# Antibody Fv design against UPF0102 protein HMPREF9709_00868

The target is UPF0102 protein HMPREF9709_00868 from Tissierellia, and the sequence used may be a single domain of it.

Target: MSNETKVTGRLGEEIASKFLKKHGYTILERNFTTNFAEADIIALYDDTIVIVEVKTRKNFEYTSASQSVNNIKQVKLKNLGLYYIDKWRLYDYNLRFDIIECYWQIKKINHIINAF

Starting Fv: VH: DVKLVESGGGLVKPGGSLKLSCAASGFTFEKYNMSWVRQTPEKRLEWVAIINSLFDRPYYSDSVKGRFTISRDNAKNTLYLQMSSLKSEDTAMYYCTRGGAIGSGSSDFDYWGQGTSVTVSS VL: DIQMTQSPASLSASVGETVTITCRASGNLLGLLAWYQQKQGKSPQLLVYNANNLADGVPSRFSGSGSGTQYSLKINSLQPEDFGSYYCQHYRGRVDTFGGGTKLEIK

In silico complex, binder last:
Amino acid sequence: MSNETKVTGRLGEEIASKFLKKHGYTILERNFTTNFAEADIIALYDDTIVIVEVKTRKNFEYTSASQSVNNIKQVKLKNLGLYYIDKWRLYDYNLRFDIIECYWQIKKINHIINAF
Amino acid sequence: DVKLVESGGGLVKPGGSLKLSCAASGFTFEKYNMSWVRQTPEKRLEWVAIINSLFDRPYYSDSVKGRFTISRDNAKNTLYLQMSSLKSEDTAMYYCTRGGAIGSGSSDFDYWGQGTSVTVSS
Amino acid sequence: DIQMTQSPASLSASVGETVTITCRASGNLLGLLAWYQQKQGKSPQLLVYNANNLADGVPSRFSGSGSGTQYSLKINSLQPEDFGSYYCQHYRGRVDTFGGGTKLEIK
């Protein structure tokens, strides 16, 4: 495992954060951790709390859909979203789960809204 | 050096009104959710109200909804509780509490003031 | 609404003993539970948050555990300054609920 892979993972999260800010999102959390899950980014968009999973990839691959968030992680992230709502009393907000794919070699971002 | 100091309690007749204040210092007040919790004479703890730091939205327990108003003045680092239509069951020690700050990883209700006593009696 | 049952209501123990206080909930709390200590004549103080995180300045003889519907506060090697009342609190959903309290008396 190269140091380049670790650095690109950190760069992908930073790129995703800047992308979200540019598109009108407010970043509430980075790497938010509970006893049962971690969210890469939690953001606010209008009346919606958005839990964002960031995927960093070298290039687009046919199998990129097969690398989606698995069912176990989806349940954990949904519970984390409910946890976040309860912790901060955000009961009037919608909850949404997105994926951001960062393709660092070709410098492209794919934002998948309502991914699960 | 977080400090929360409540004031404004007293003796009031049923149907009356009181305004409680909580002076805060030692932290960035506007970033924290703030809360009132009361302790009845039977030593039960009851949450009263919270005002979150995101858009200052208030939430109330059912027992006080419509009668109490929580508010904050971030310029004065002060939390308020306007109480009206007071009932004997509102008799309690009222505590100001600090909630968490969104984005800080902090904990809820980590600091409590000394309390201010409210007695509702005819 | 999630109901809380805290037990025991009172407890007597000697210095050096280990005691456990329990809170049970009628529904899953996702670890959204805290423990507070209140000494006679003082305001409550946070001991444990999110089920098992020790608050700053709390001695390591205190610990929280549990998940789902059952949670416990454990006090190892009880000290004279540990007497007082203990409360659990959940913050799952819109309604914050405190347990009924446990009065801990030191022999």

The site spans a helix (Tyr83, Tyr84, Asp86, Lys87, Trp88), the loop from Arg89 to Tyr93, strand residues Leu28, Glu29 and Leu44, and a loop carrying Asp46 and Asp47. Binder residues are marked HC (heavy chain) or LC (light chain), and unmarked residues belong to the target. Numbering runs sequentially along each chain.

All structures and binding effects here are computed, not measured. Each candidate is built on and compared with the baseline, the best design so far.

## The helix and the Arg89 loop

The first candidate changes HC tyrosine 59 to phenylalanine and LC leucine 32 to arginine. HC Tyr59 rests against Arg89 and Tyr91 and hydrogen-bonds to Asp92 and the Arg89 backbone, while LC Leu32 lies on Tyr83 and Asp86. The pair is flagged for looser predicted binding than the baseline. No reliable pose emerges. Either the missing hydroxyl or the new charge against the helix could be responsible.

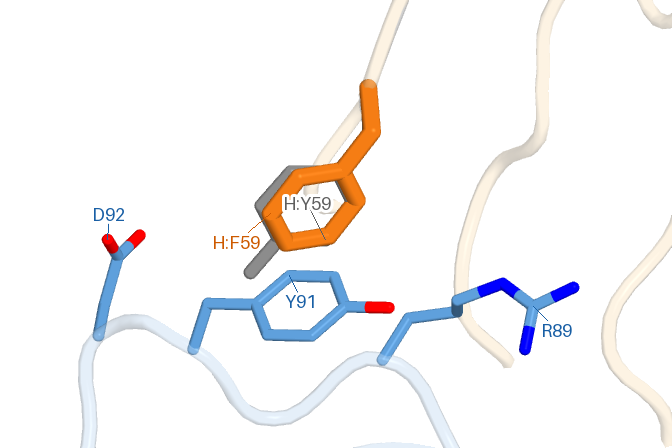
HC tyrosine 59 to phenylalanine, laid onto the earlier pose near Arg89, Tyr91 and Asp92, with the old side chain gray, the new one orange and target residues blue. The close-ups each come from a single predicted structure, whose polar contacts are dashed; only those that persist from model to model count as bonds in the text.

Next, HC glycine 100 to isoleucine comes with LC aspartate 96 to glutamate. The glycine grazes Trp88, and the aspartate forms a salt bridge with Arg89. With these edits, engagement is expected to be impaired. The complex cannot be modelled with confidence. Isoleucine may crowd Trp88, or the longer acid may fit Arg89 poorly.

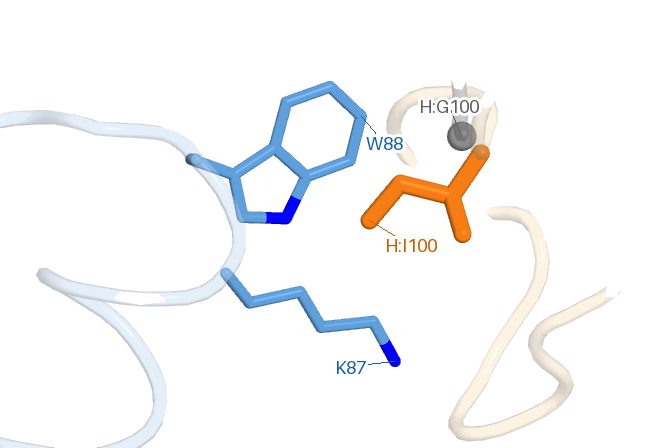
HC glycine 100 to isoleucine, beside Lys87 and Trp88.

LC leucine 32 to arginine returns, now with LC asparagine 50 to serine. Both original residues meet Tyr83, the leucine by packing and the asparagine by a hydrogen bond. The predicted effect on binding is unfavorable, and the pose is again uncertain. Arginine close to Lys87 is a suspect in both candidates that carry it, though it is never tested alone.

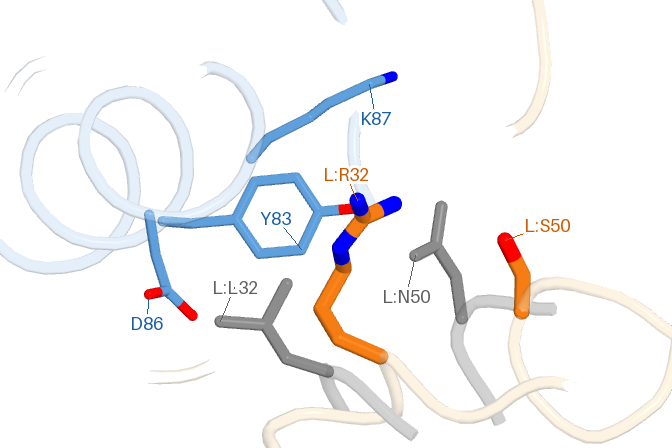
LC leucine 32 to arginine and LC asparagine 50 to serine, near Tyr83, Asp86 and Lys87.

HC asparagine 33 to aspartate alters a CDR-H1 residue that brushes Lys87 and Trp88. The computed verdict is inconsequential, so the baseline stays. The aspartate only skims Trp88, while HC Leu54 loses Leu90 and HC Tyr59 loses its bond to Asp92. The added charge finds no partner, which may be why it gains nothing.

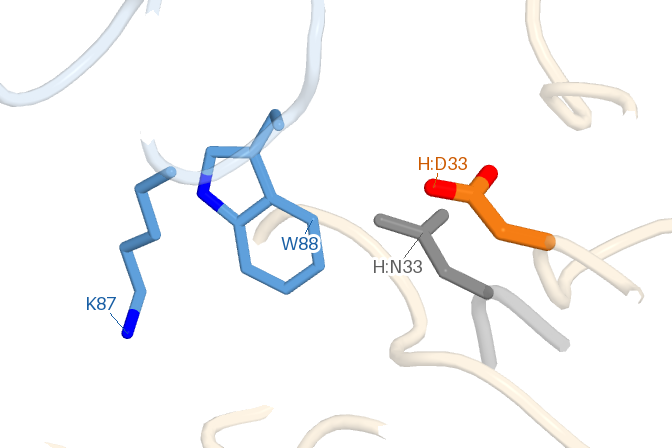
HC asparagine 33 to aspartate, beside Lys87 and Trp88.

LC arginine 92 to valine replaces the CDR-L3 residue that pairs with Asp86. This candidate is predicted to bind more loosely than the baseline. It yields no dependable pose, but a short, neutral valine cannot form that salt bridge, which suggests the pairing matters.

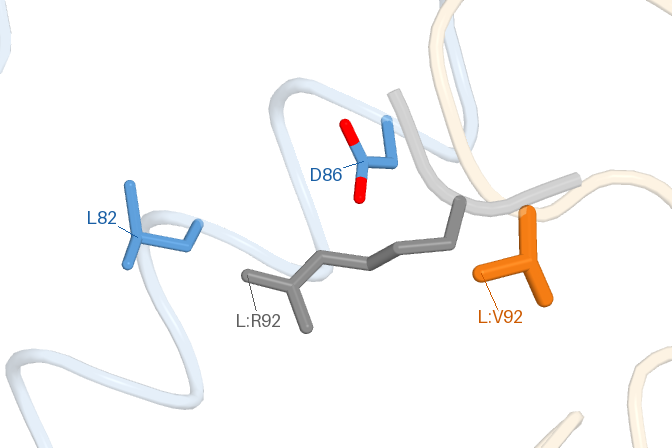
LC arginine 92 to valine, near Leu82 and Asp86.

HC aspartate 108 to leucine changes a CDR-H3 residue salt-bridged to Arg89. If the binder takes it on, engagement is expected to suffer. The binder's placement is unresolved. Swapping an acid for a hydrophobic group plausibly leaves the arginine's charge less well balanced.

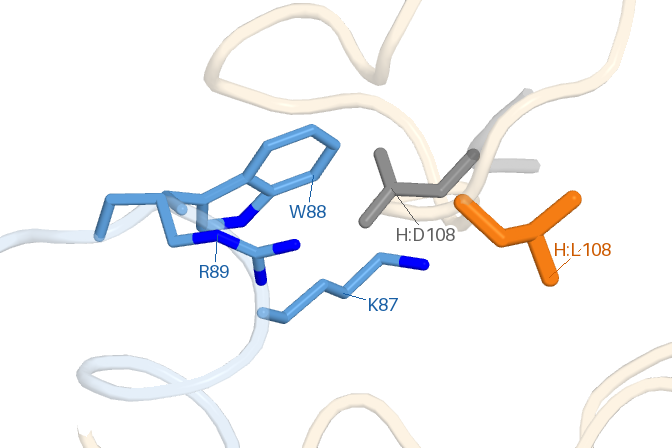
HC aspartate 108 to leucine, laid onto the earlier pose near Lys87, Trp88 and Arg89.

## Tyr91, Tyr93 and Lys87

LC arginine 94 to lysine exchanges one basic residue for another where CDR-L3 leans on Tyr91. The predicted call is favorable, and this becomes the baseline. Lysine keeps the Tyr91 contact. Elsewhere, HC Asn33 gains a hydrogen bond to the Trp88 backbone, and HC Leu54 both packs against Tyr93 and bonds to it through its own backbone. The slimmer side chain may let the Fv settle differently, but the local contact does not explain the gain.

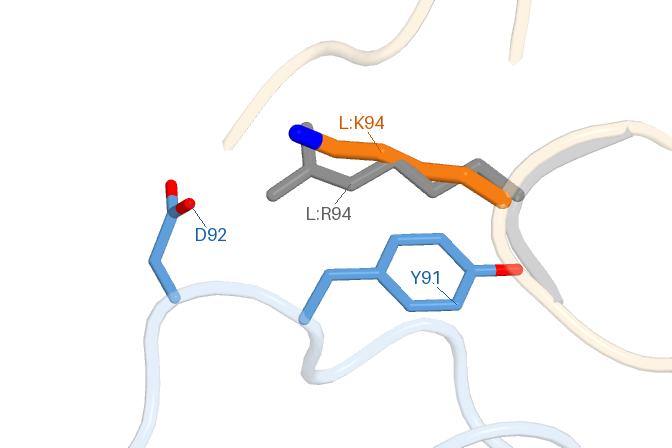
LC arginine 94 to lysine, beside Tyr91 and Asp92.

HC phenylalanine 55 to arginine affects a CDR-H2 residue lying against Tyr93. The modelled verdict is no appreciable change, and the edit is set aside. Arginine still lies on Tyr93, and adds a salt bridge with Asp47 and hydrogen bonds to Tyr93 and the Asp46 backbone. These may only offset the loss of the aromatic ring and the cost of shedding water from a charge.

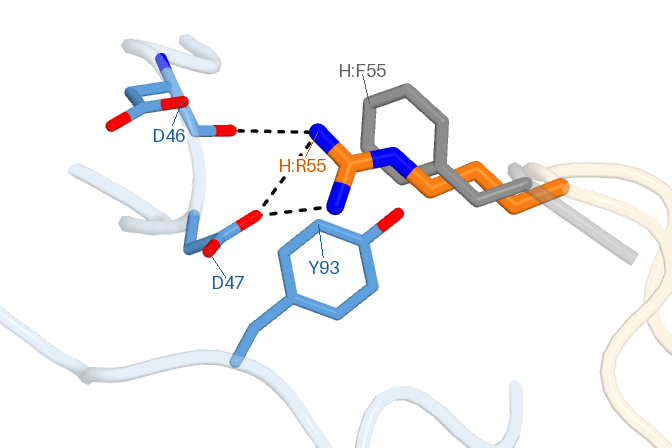
HC phenylalanine 55 to arginine, near Asp46, Asp47 and Tyr93.

LC tyrosine 91 to glutamate replaces a ring that packs against Arg89. It is flagged for tighter predicted binding than the baseline, and is carried forward. The glutamate forms a salt bridge with Lys87, which also gains a hydrogen bond from LC Asn50, although HC Leu54 loses its backbone bond to Tyr93. An acid seems well suited to this basic patch.

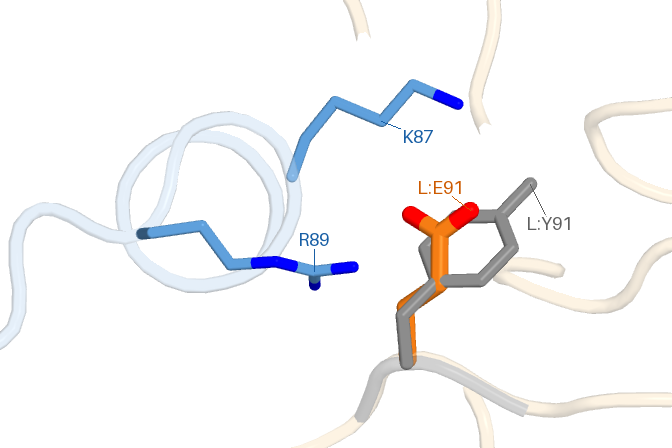
LC tyrosine 91 to glutamate, beside Lys87 and Arg89.

LC leucine 32 to isoleucine is combined with LC glycine 93 to alanine. The leucine now sits on Tyr83 and Lys87, and the glycine backbone hydrogen-bonds to Asp86 and Tyr91. With both edits, engagement is predicted to weaken. Isoleucine contacts Phe36 and Tyr83, while alanine loses the backbone bonds and only grazes Arg89. The HC forms new packing contacts but loses hydrogen bonds to the Trp88 and Arg89 backbones. Either edit could have shifted the Fv.

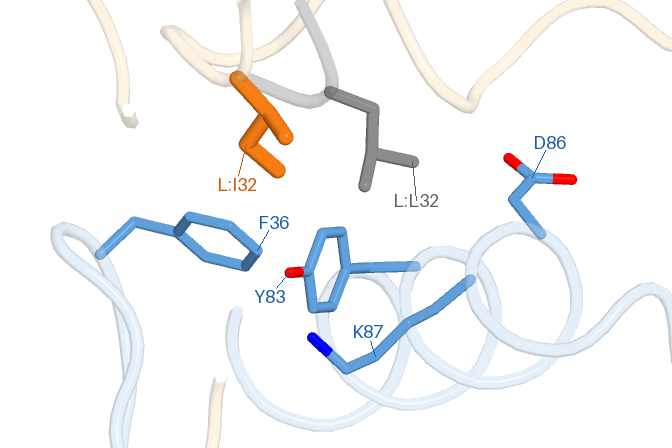
LC leucine 32 to isoleucine, near Phe36, Tyr83, Asp86 and Lys87.

## CDR-H2 and the acidic edge

HC phenylalanine 55 to arginine is tried again, with HC aspartate 56 to glycine. The phenylalanine rests on Tyr93, and the aspartate has no lasting target contact. The predicted effect is favorable, and both edits join the baseline. Arginine bridges Asp47 and Asp92 while packing and hydrogen-bonding with Tyr93, and glycine stays clear of the target. Removing the neighboring acid may free the arginine or relax the loop. However, the baseline has changed since the arginine was tested alone, so the credit cannot be divided.

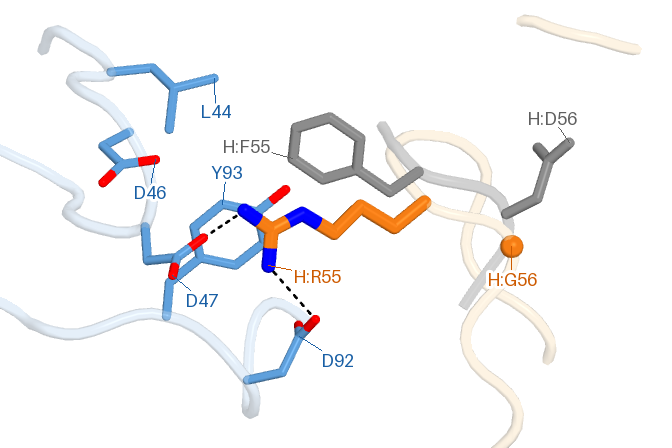
HC phenylalanine 55 to arginine and HC aspartate 56 to glycine, near Leu44, Asp46, Asp47, Asp92 and Tyr93.

HC asparagine 52 to aspartate accompanies HC arginine 55 to aspartate. The asparagine hydrogen-bonds to the Arg89 backbone, and the arginine engages Asp47, Asp92 and Tyr93. The computed verdict is detrimental. HC Asp52 barely reaches Arg89, and HC Asp55 keeps only a hydrogen bond to Tyr93. Both salt bridges disappear, and the new acids are probably repelled by this negative edge of the site.

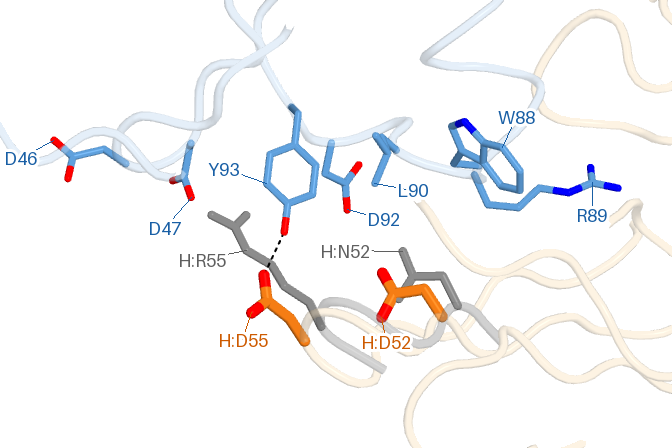
HC asparagine 52 to aspartate and HC arginine 55 to aspartate, near Asp47, Arg89, Asp92 and Tyr93.

## Around Trp88 and Arg89

HC aspartate 108 to glycine removes the side chain that pairs with Arg89. Predicted binding is looser than the baseline's. Glycine makes no stable contact, and Lys87 loses its links to LC Glu91 and LC Asn50, despite new packing from HC Ser107. As with leucine here, losing the acid appears costly when nothing else is edited.

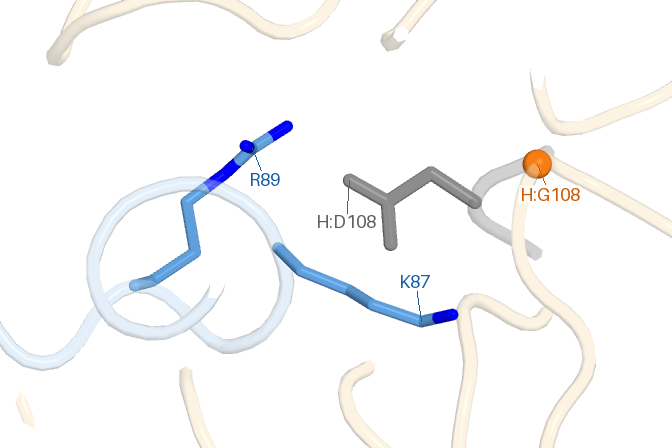
HC aspartate 108 to glycine, near Lys87 and Arg89.

HC asparagine 33 to glutamate comes with HC isoleucine 50 to glutamate. The asparagine bonds to the Trp88 backbone, and the isoleucine lies against Arg89. With this pair, engagement is expected to be impaired. HC Glu33 merely packs on Trp88. HC Glu50 gains a salt bridge with Arg89, but the bridges from HC Asp108 and LC Glu91 are lost. The extra acids may compete with existing partners for the same positive charges.

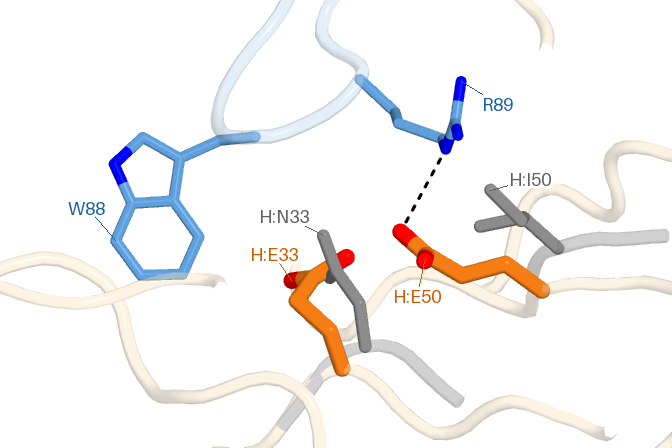
HC asparagine 33 to glutamate and HC isoleucine 50 to glutamate, beside Trp88 and Arg89.

HC glycine 103 to phenylalanine adds a ring where the CDR-H3 backbone hydrogen-bonds to Glu29. The predicted call is unfavorable. The ring reaches Leu28, but the Glu29 bond is gone and HC Leu54 leaves Leu90. Glycine probably permits a close backbone approach that is worth more than the added packing.

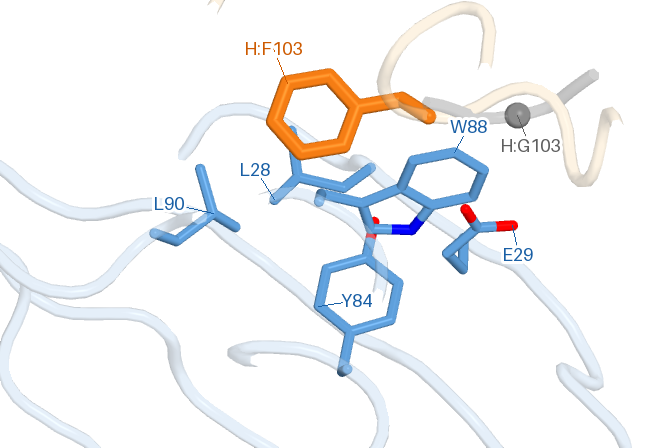
HC glycine 103 to phenylalanine, near Leu28, Glu29, Tyr84, Trp88 and Leu90.

HC asparagine 52 to leucine is paired with HC aspartate 108 to glycine. Both original residues hold Arg89, by a backbone hydrogen bond and a salt bridge respectively. The modelled verdict is beneficial, and both edits are kept. Leucine packs against Arg89, HC Tyr59 regains packing and a backbone bond there, and glycine has no steady contact. Some contacts go, including those from HC Asn33 to Trp88 and HC Arg55 to Asp92. The glycine alone fares worse on the same baseline, so the leucine makes the difference in this setting, perhaps by cradling the arginine's hydrocarbon stem.

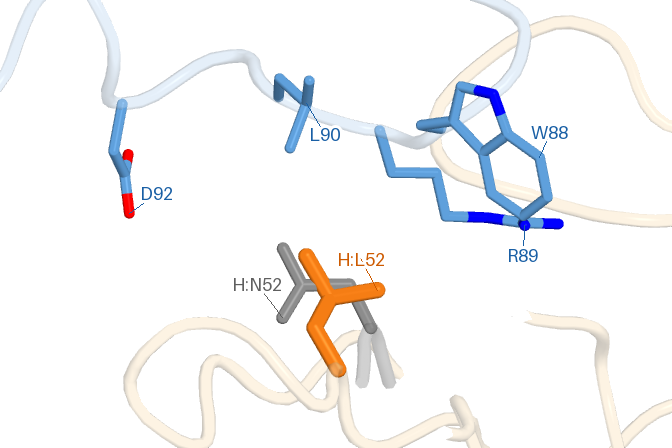
HC asparagine 52 to leucine, near Trp88, Arg89, Leu90 and Asp92.

## The resulting interface

That candidate is the best overall, carrying HC Leu52, Arg55, Gly56 and Gly108 with LC Glu91 and Lys94. Its predicted binding is far better than the starting Fv's, with moderate confidence in the interface.

Final Fv: VH: DVKLVESGGGLVKPGGSLKLSCAASGFTFEKYNMSWVRQTPEKRLEWVAIILSLRGRPYYSDSVKGRFTISRDNAKNTLYLQMSSLKSEDTAMYYCTRGGAIGSGSSGFDYWGQGTSVTVSS VL: DIQMTQSPASLSASVGETVTITCRASGNLLGLLAWYQQKQGKSPQLLVYNANNLADGVPSRFSGSGSGTQYSLKINSLQPEDFGSYYCQHERGKVDTFGGGTKLEIK

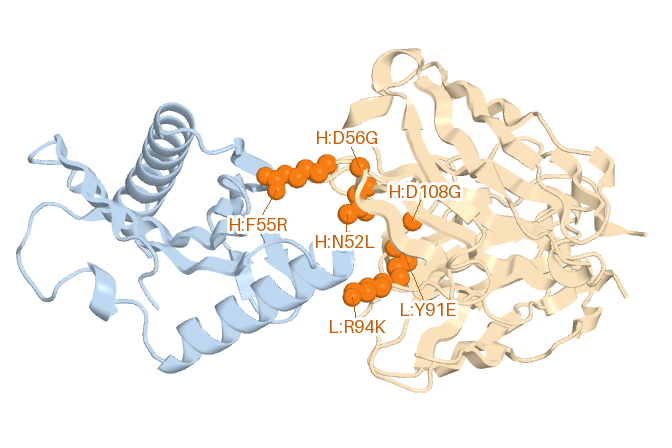
The final complex, with the target pale blue, the binder pale orange and side chains that differ from the start as orange spheres.

The predictions favor enclosing Arg89 with hydrophobic side chains at HC 50 and 52, tyrosine at HC 59 and aspartate at LC 96. Target acids suit arginines: LC 92 for Asp86, HC 55 for Asp47 and HC 57 for Asp92. Nonpolar surfaces are covered by LC Leu30 and Leu32 on Tyr83, LC Lys94 on Tyr91, HC Leu54 on Leu44 and Tyr93, and HC Ile102 on Leu28, Trp88 and Leu90. Glutamate is favored at LC 91, although its Lys87 bridge is not evident in the final model.

The predictions also favor keeping glycine at HC 103 and probably LC 93, where the backbone makes the bonds. They argue against acids facing Asp47 and Asp92, further acids crowded around Arg89, and removing HC Asp108 without a compensating edit. Arginine at LC 32 is also suspect, on evidence from paired edits only.